# Nanobody binding to a nucleotidyl transferase domain

The site on this polymerase nucleotidyl transferase domain-containing protein poses a problem of mixed chemistry. Leucines, isoleucines and aromatic rings lie beside aspartates and lysines, so a binder has to cover nonpolar surface while accommodating nearby charges.

Target: MDKEGLRQFKGEVSKGHDISKLILFGSTARGRYNKESDVDLILVGNEFKDKSILKRPVDFYLEWNLDMPVDFICFTPEEFEEKSKHIGIVSEALKEGIEI

Starting nanobody (VHH): QVQLVESGGGLVQAGGSLRLSCAASGFTFSNYDVWWYRQAPGKEREWVAAIIIAGAIPWYADSVKGRFTISRDNAKNTVYLQMNSLKPEDTAVYYCNVRIITADGDIYHYWGQGTQVTVSA

Predicted complex (target, then binder):
Amino acid sequence: MDKEGLRQFKGEVSKGHDISKLILFGSTARGRYNKESDVDLILVGNEFKDKSILKRPVDFYLEWNLDMPVDFICFTPEEFEEKSKHIGIVSEALKEGIEI
Amino acid sequence: QVQLVESGGGLVQAGGSLRLSCAASGFTFSNYDVWWYRQAPGKEREWVAAIIIAGAIPWYADSVKGRFTISRDNAKNTVYLQMNSLKPEDTAVYYCNVRIITADGDIYHYWGQGTQVTVSA
């Protein structure tokens, strides 16, 4: 995974979006293919409050310019904080992920 | 009982075309992202193309851009991969994959059995 490319992506999307966190985790972060995606990115931002889970990542897929597959998992700050208190994808990402 | 069945593979000469299909049962594709991967003998599986259901956004690996087109037919619950200008290096087993994101943010993958594509020089 090209961390510099991810920093550039974060910089570009932050120009038009209210994103407070971008966390890389998943098989690319652990160096394994057999996790169920090559790369997972958690995006945290206030703009997701008015969007359904399926609509949240659309703009970011449009702006994605790296030559690799990606999953965007998008939470509001409130959802991210609440989910961090339970065993799940957020707590796993906080332990094993890389904040960009 | 989620099931994915790939079809449309076969033997084709370089420069030819094939259309692969991924038909779903046990769920409706319209709510999920669909990905195509391929695996050549002795190599790791690599992604090829994706279609993001909520926005209908096609996505391609650099090695296939301009030659492959992913599309969806919701009425048939089927995703297609149109492969044009095929090269011997496109030879692989092609798999479709569905990604399901739960409200808790968990990601689950379902894979089909694959369909063989062989491109002769």

All structures and effects here come from computed predictions, with nothing measured. Numbering is sequential along each chain and follows no antibody scheme. Each round makes substitutions in the incumbent, the best binder so far, and is compared with it.

## CDR3 and the target's strands

Round 1 is G55A+D106G+I107L. Binder G55 has no consistent partner, D106 grazes target I89, and I107 rests on target D71 and I73. Predicted binding is reduced. The variant has no reliable placement, so the cause cannot be traced.

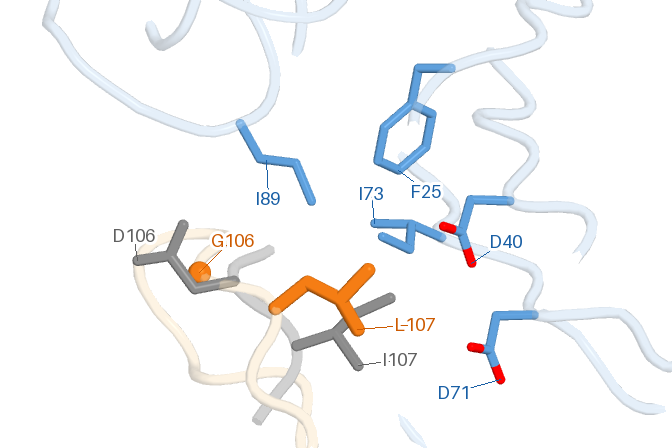
I107L and D106G near target D71, I73 and I89, with old side chains gray, new ones orange and target residues blue. Dashes in these pictures mark polar contacts in a single prediction; the description keeps to bonds found in a majority of the models.

Round 2 tries I52T+I57F+R99H+D106M. The two CDR2 isoleucines cover target V58, Y61 and L62, R99 forms a salt bridge with target D71, and D106 skims target I89. The result is a predicted loss, with uncertain docking. Histidine is shorter than arginine and mostly neutral, which may cost the bridge.

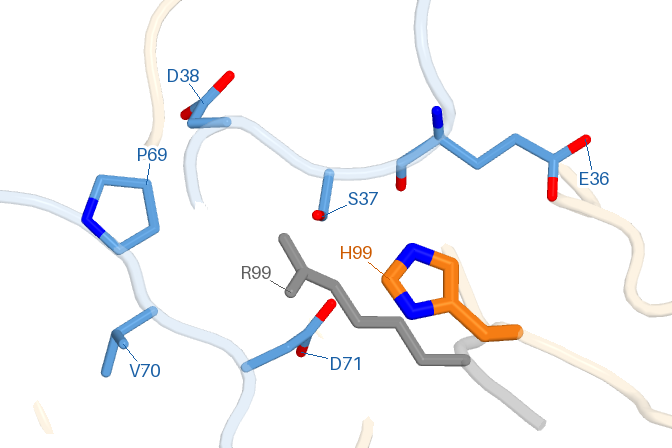
R99H laid onto the incumbent's pose, near target D38 and D71.

In round 3, I52W+G105D+D106L+H109R replaces the binder's contact with target Y61 and light touches on target D71, I73, F75 and I89. Predicted binding falls, and the placement is unresolved. Every new side chain is as large or larger, so crowding is possible.

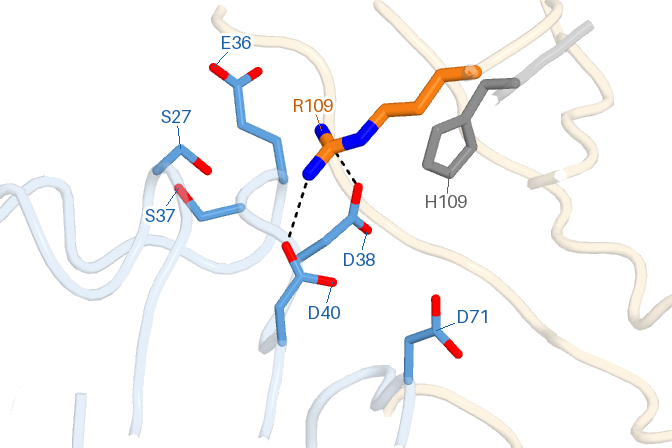
H109R near target D38, D40 and D71.

Round 4, I52F+R99E+I101M+I107L, alters residues that meet target Y61, D71, F72 (faintly) and I73, respectively. This gives a predicted loss. No dependable complex emerges, though glutamate facing target D71 would plausibly turn attraction into repulsion.

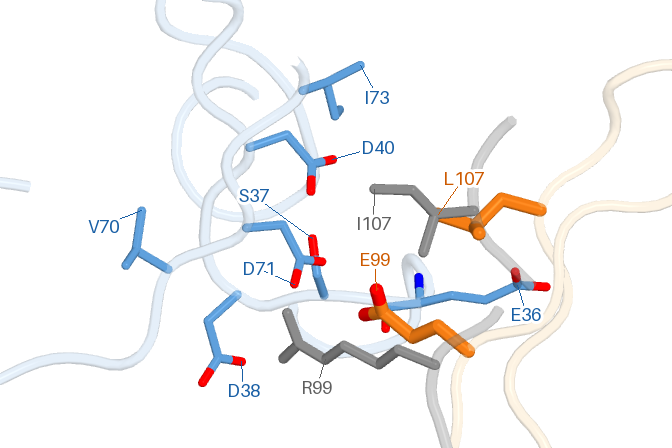
R99E and I107L laid onto the incumbent's pose, near target D38, D71 and I73.

Round 5 is A103E+D106E+Y108H. Binder A103 brushes target K83, D106 brushes target I89, and Y108 has no regular partner. A predicted gain makes this the incumbent. The new residues make almost no contact, while binder H109 gains a hydrogen bond to target D71 and binder D104 loses its salt bridge to target K83. The benefit may be an indirect adjustment of CDR3.

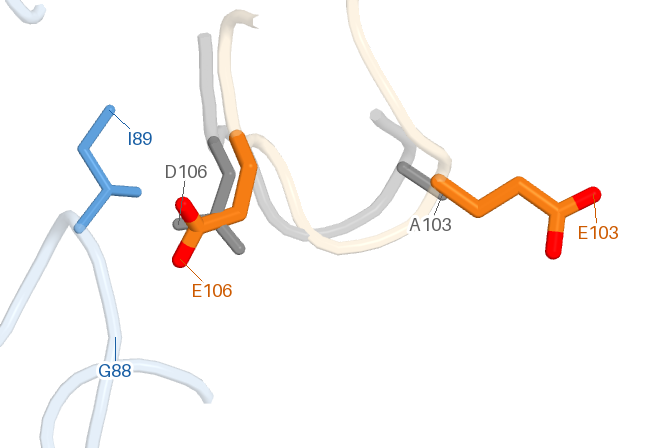
A103E and D106E, with target G88 and I89.

## CDR1 and the helical patch

Round 6 tests Y32H+D33G+W35E+I53L. Binder Y32 lies against target L54, D33 is free, W35 sits on target P69, and I53 meets target V58 and L62. Predicted binding drops sharply, leaving no credible arrangement. Putting a charge where tryptophan covers a proline ring is one likely cost.

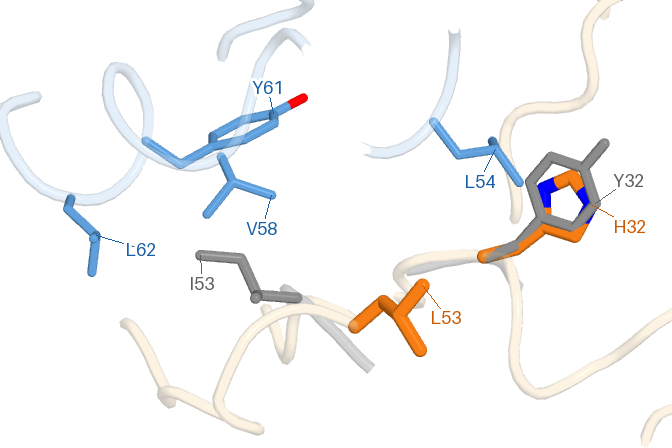
I53L and Y32H laid onto the incumbent's pose, near target L54, V58 and L62.

Round 7 makes I101L alone, at a residue just reaching target I53. The predicted loss is large, and the binder is no longer reliably placed. So slight a contact does not explain it.

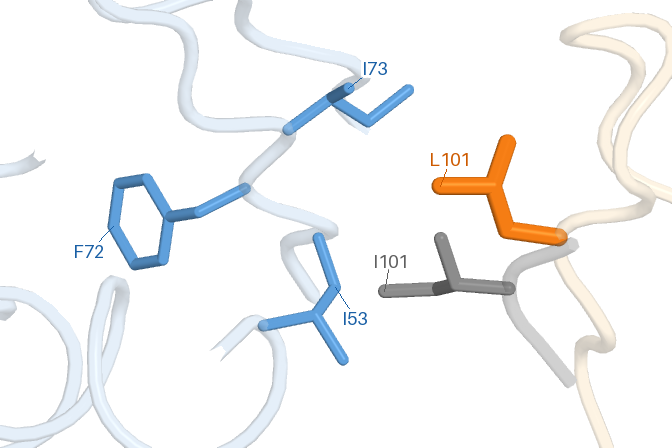
I101L near target I53, F72 and I73.

In round 8, W35Y+I52F+D104E changes the residues against target P69 and Y61 and one at the fringe of target K83. Predicted binding is greatly reduced. Docking is uncertain, but both aromatic substitutions could disturb a close nonpolar fit.

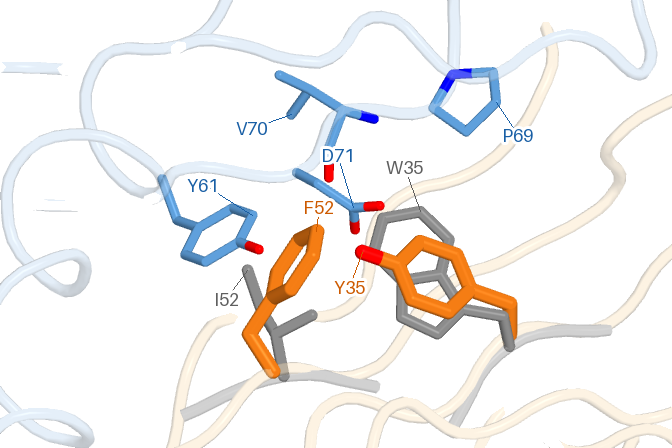
W35Y and I52F laid onto the incumbent's pose, near target Y61 and P69.

Round 9, N31A, shortens a side chain that leans on target L54. A large predicted loss follows, without a trustworthy structure. In this background, alanine may be too small to maintain the contact.

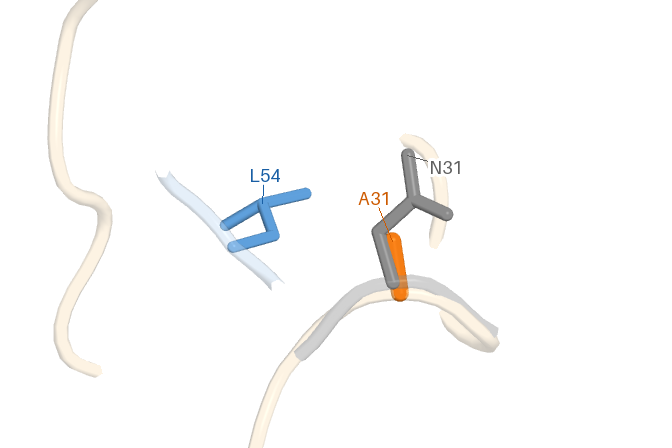
N31A beside target L54.

Round 10 combines F29T+N31A+G55V+I101L. Binder F29 and G55 lack consistent partners, while N31 meets target L54 and I101 grazes target I53. The predicted gain is large, and all these substitutions carry forward.

The binder shifts position. Its V55 now covers target L62, L101 lies against target L54 and I73, A31 keeps target L54, and T29 brushes it. Framework hydrogen bonds to target N34 and D38 disappear, suggesting that better nonpolar coverage outweighs them. N31A and I101L each hurt alone, so their effects evidently depend on the accompanying substitutions.

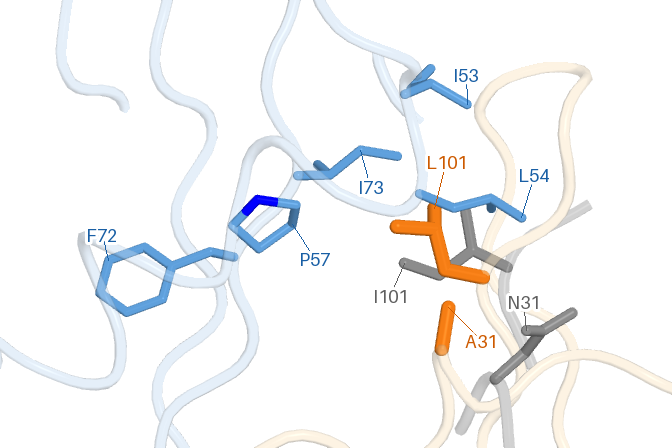
I101L and N31A near target I53, L54, P57 and I73.

## Target Y61 and the acidic edge

Round 11 is I57T+R99N+D104A. Binder I57 covers target Y61 and L62, R99 now bridges target D38 and D71, and D104 has a backbone hydrogen bond with target K83. Predicted binding is much reduced, with no secure placement. Losing both a positive charge and nonpolar surface could account for it.

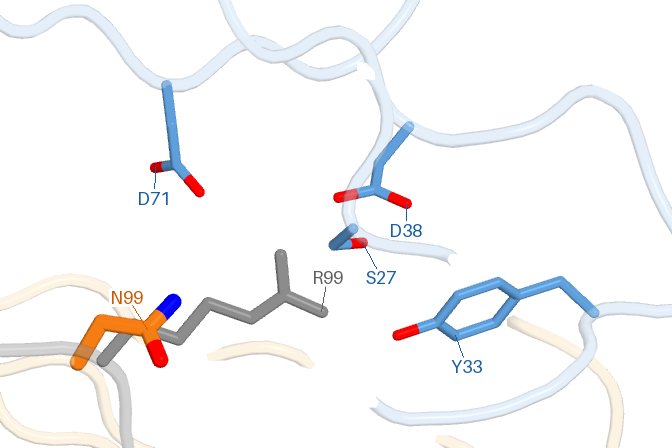
R99N laid onto the incumbent's pose, near target D38 and D71.

Round 12, I52V, trims a residue resting on target Y61. Predicted binding is improved, and the variant becomes the incumbent. Valine keeps that contact, while binder Y37 loses one with target Y33. The smaller side chain may seat more comfortably, though the contacts offer no clear reason.

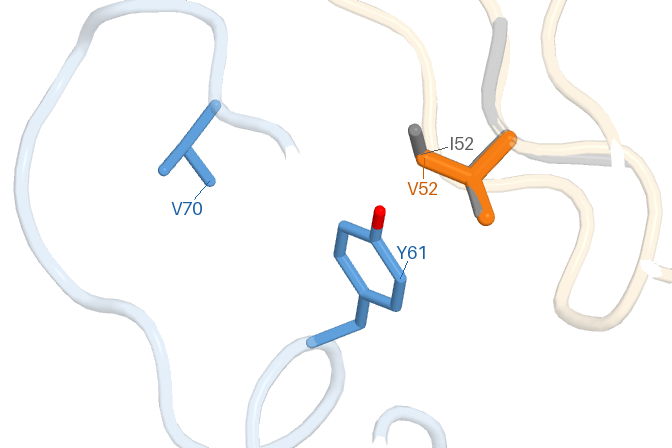
I52V near target Y61 and V70.

Round 13 tries A31G+D33S+R99K+L101P. Binder A31 meets target L54, D33 sits near the like charge of target D71, R99 bridges target D38 and D71, and L101 covers target L54, P57 and I73. The outcome is a large predicted loss. Lysine keeps both bridges and serine hydrogen-bonds to target D71, but glycine and proline hardly reach the target, and binder E106 loses a salt bridge to target K83. Lost nonpolar packing and a distorted CDR3 are the likelier causes.

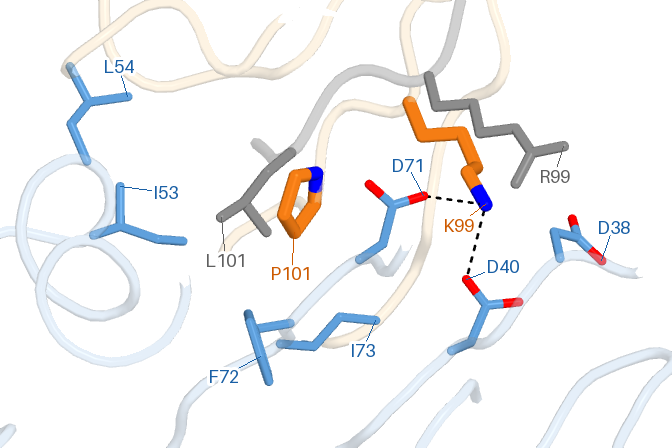
L101P and R99K near target D38, L54, D71 and I73.

In round 14, W35F+R99Y+L101I+I107L alters the binder's cover for target P69, its salt bridges to target D38 and D71, and its CDR3 packing from target L54 to I89. Predicted binding falls steeply, and the complex is poorly defined. Tyrosine cannot supply arginine's charge, though the nonpolar swaps may also contribute.

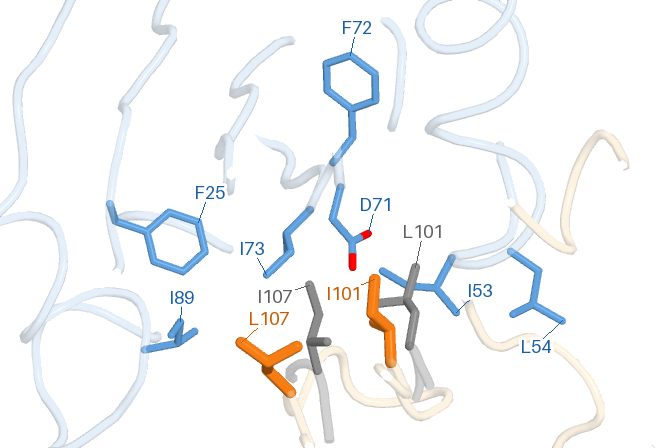
L101I and I107L near target L54, I73 and I89.

## CDR2 and target L62

Round 15, I57V, shortens the side chain spanning target Y61 and L62. This is a predicted loss. Valine only skims target L62, suggesting that isoleucine's extra carbon provides useful reach.

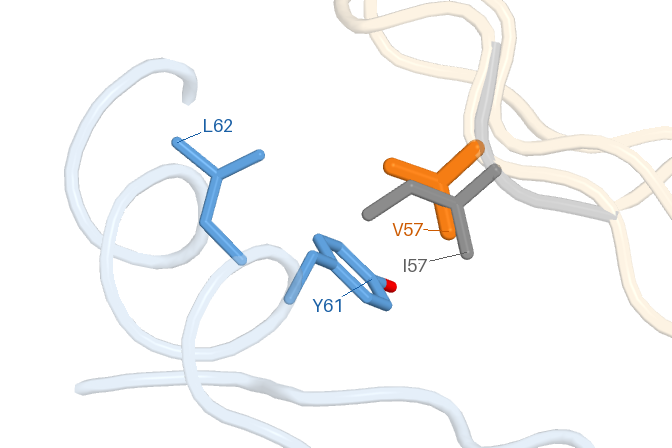
I57V near target Y61 and L62.

Round 16 tests D33S+I57V+D104E, at the residues beside target D71, across target Y61 and L62, and backbone-bonded with target K83. Predicted binding is essentially unchanged, and the incumbent stays. Binder S33 hydrogen-bonds to target D71, E104 keeps the backbone bond, and V57 again makes only light contact. Relief of charge repulsion may offset the cost of I57V, but D33S is not tested alone.

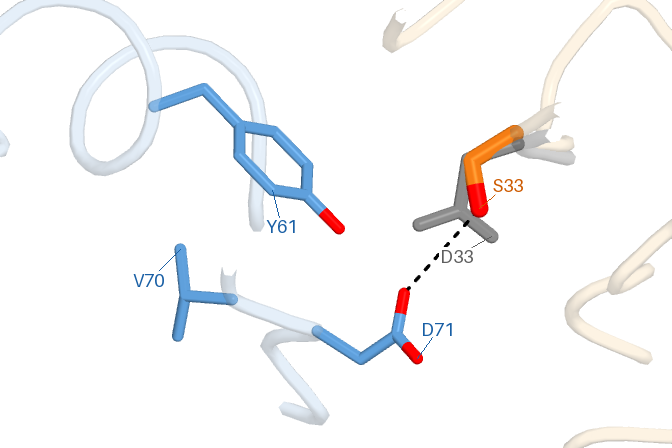
D33S near target Y61 and D71.

Round 17 is S30D+D33V+V55A+E106D. Binder S30 is free, D33 neighbors target D71, and V55 covers target L62. Binder E106 bridges target K83, lies along target G88 and I89, and hydrogen-bonds to the latter's backbone. Predicted binding is greatly reduced. The binder moves and its V33 finds target Y61, but A55 only grazes target V58 and D106 only target I89. Both shortened side chains probably lack the reach for their former contacts.

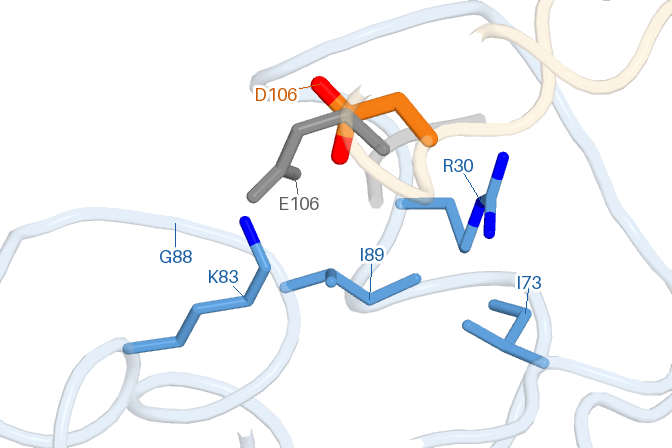
E106D near target K83, G88 and I89.

Round 18, V55G, removes the side chain against target L62. The predicted loss is large. Glycine has no lasting contact, the binder shifts, and its A31 and I57 leave target L54 and Y61, respectively. This isolated reversal suggests that V55 helps hold the arrangement reached in round 10.

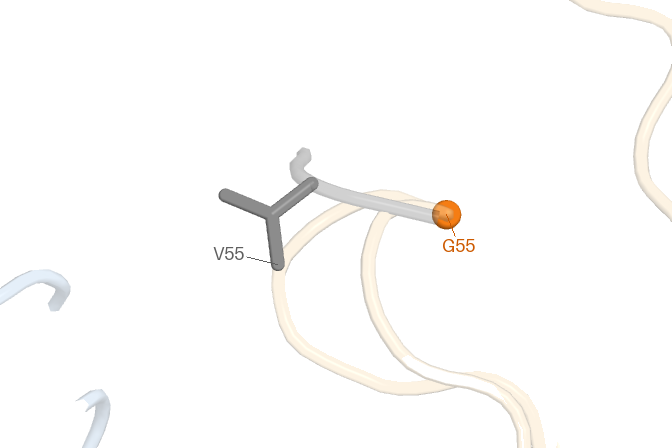
V55G, with the old binder laid onto the new pose and no target residue close enough to draw.

## What the target wants

The best design overall comes from round 12, with a confidently modelled interface and a large predicted gain over the start. It carries F29T+N31A+I52V+G55V+I101L+A103E+D106E+Y108H.

Final nanobody: QVQLVESGGGLVQAGGSLRLSCAASGFTTSAYDVWWYRQAPGKEREWVAAIVIAVAIPWYADSVKGRFTISRDNAKNTVYLQMNSLKPEDTAVYYCNVRILTEDGEIHHYWGQGTQVTVSA

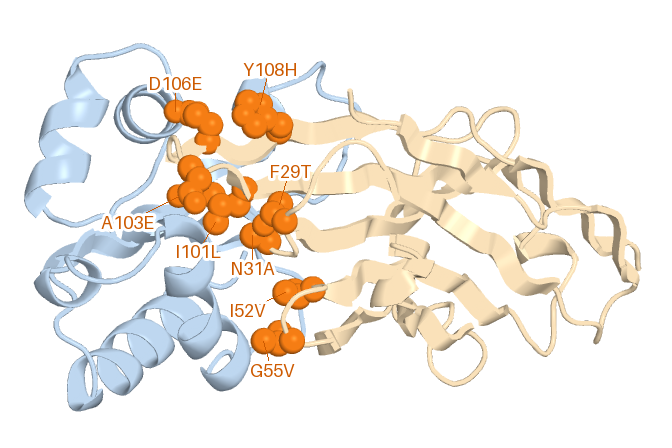
The whole final complex, with the target pale blue, the binder pale orange and side chains that differ from the start as orange spheres.

The predictions favor closely sized aliphatic side chains over the helical patch. Binder V52 against target Y61, V55 against target L62, and I57 across both have the clearest support, each from a single substitution. Binder A31 and L101 cover target L54 in the shifted arrangement, although neither helps alone earlier. Binder I107 covers target I73 and I89, and tryptophans 35, 47 and 59 gather around target P69.

At the edges, the models favor long charged side chains: binder R99 for target D38 and D71, and binder E106 for target K83. This evidence comes from combined substitutions. Framework K65 also pairs with target D67.

The predictions argue against shrinking binder positions 55 or 57. Less certainly, they disfavor aromatic bulk at 52, replacing W35, removing the positive charge at 99, proline at 101 and shortening E106.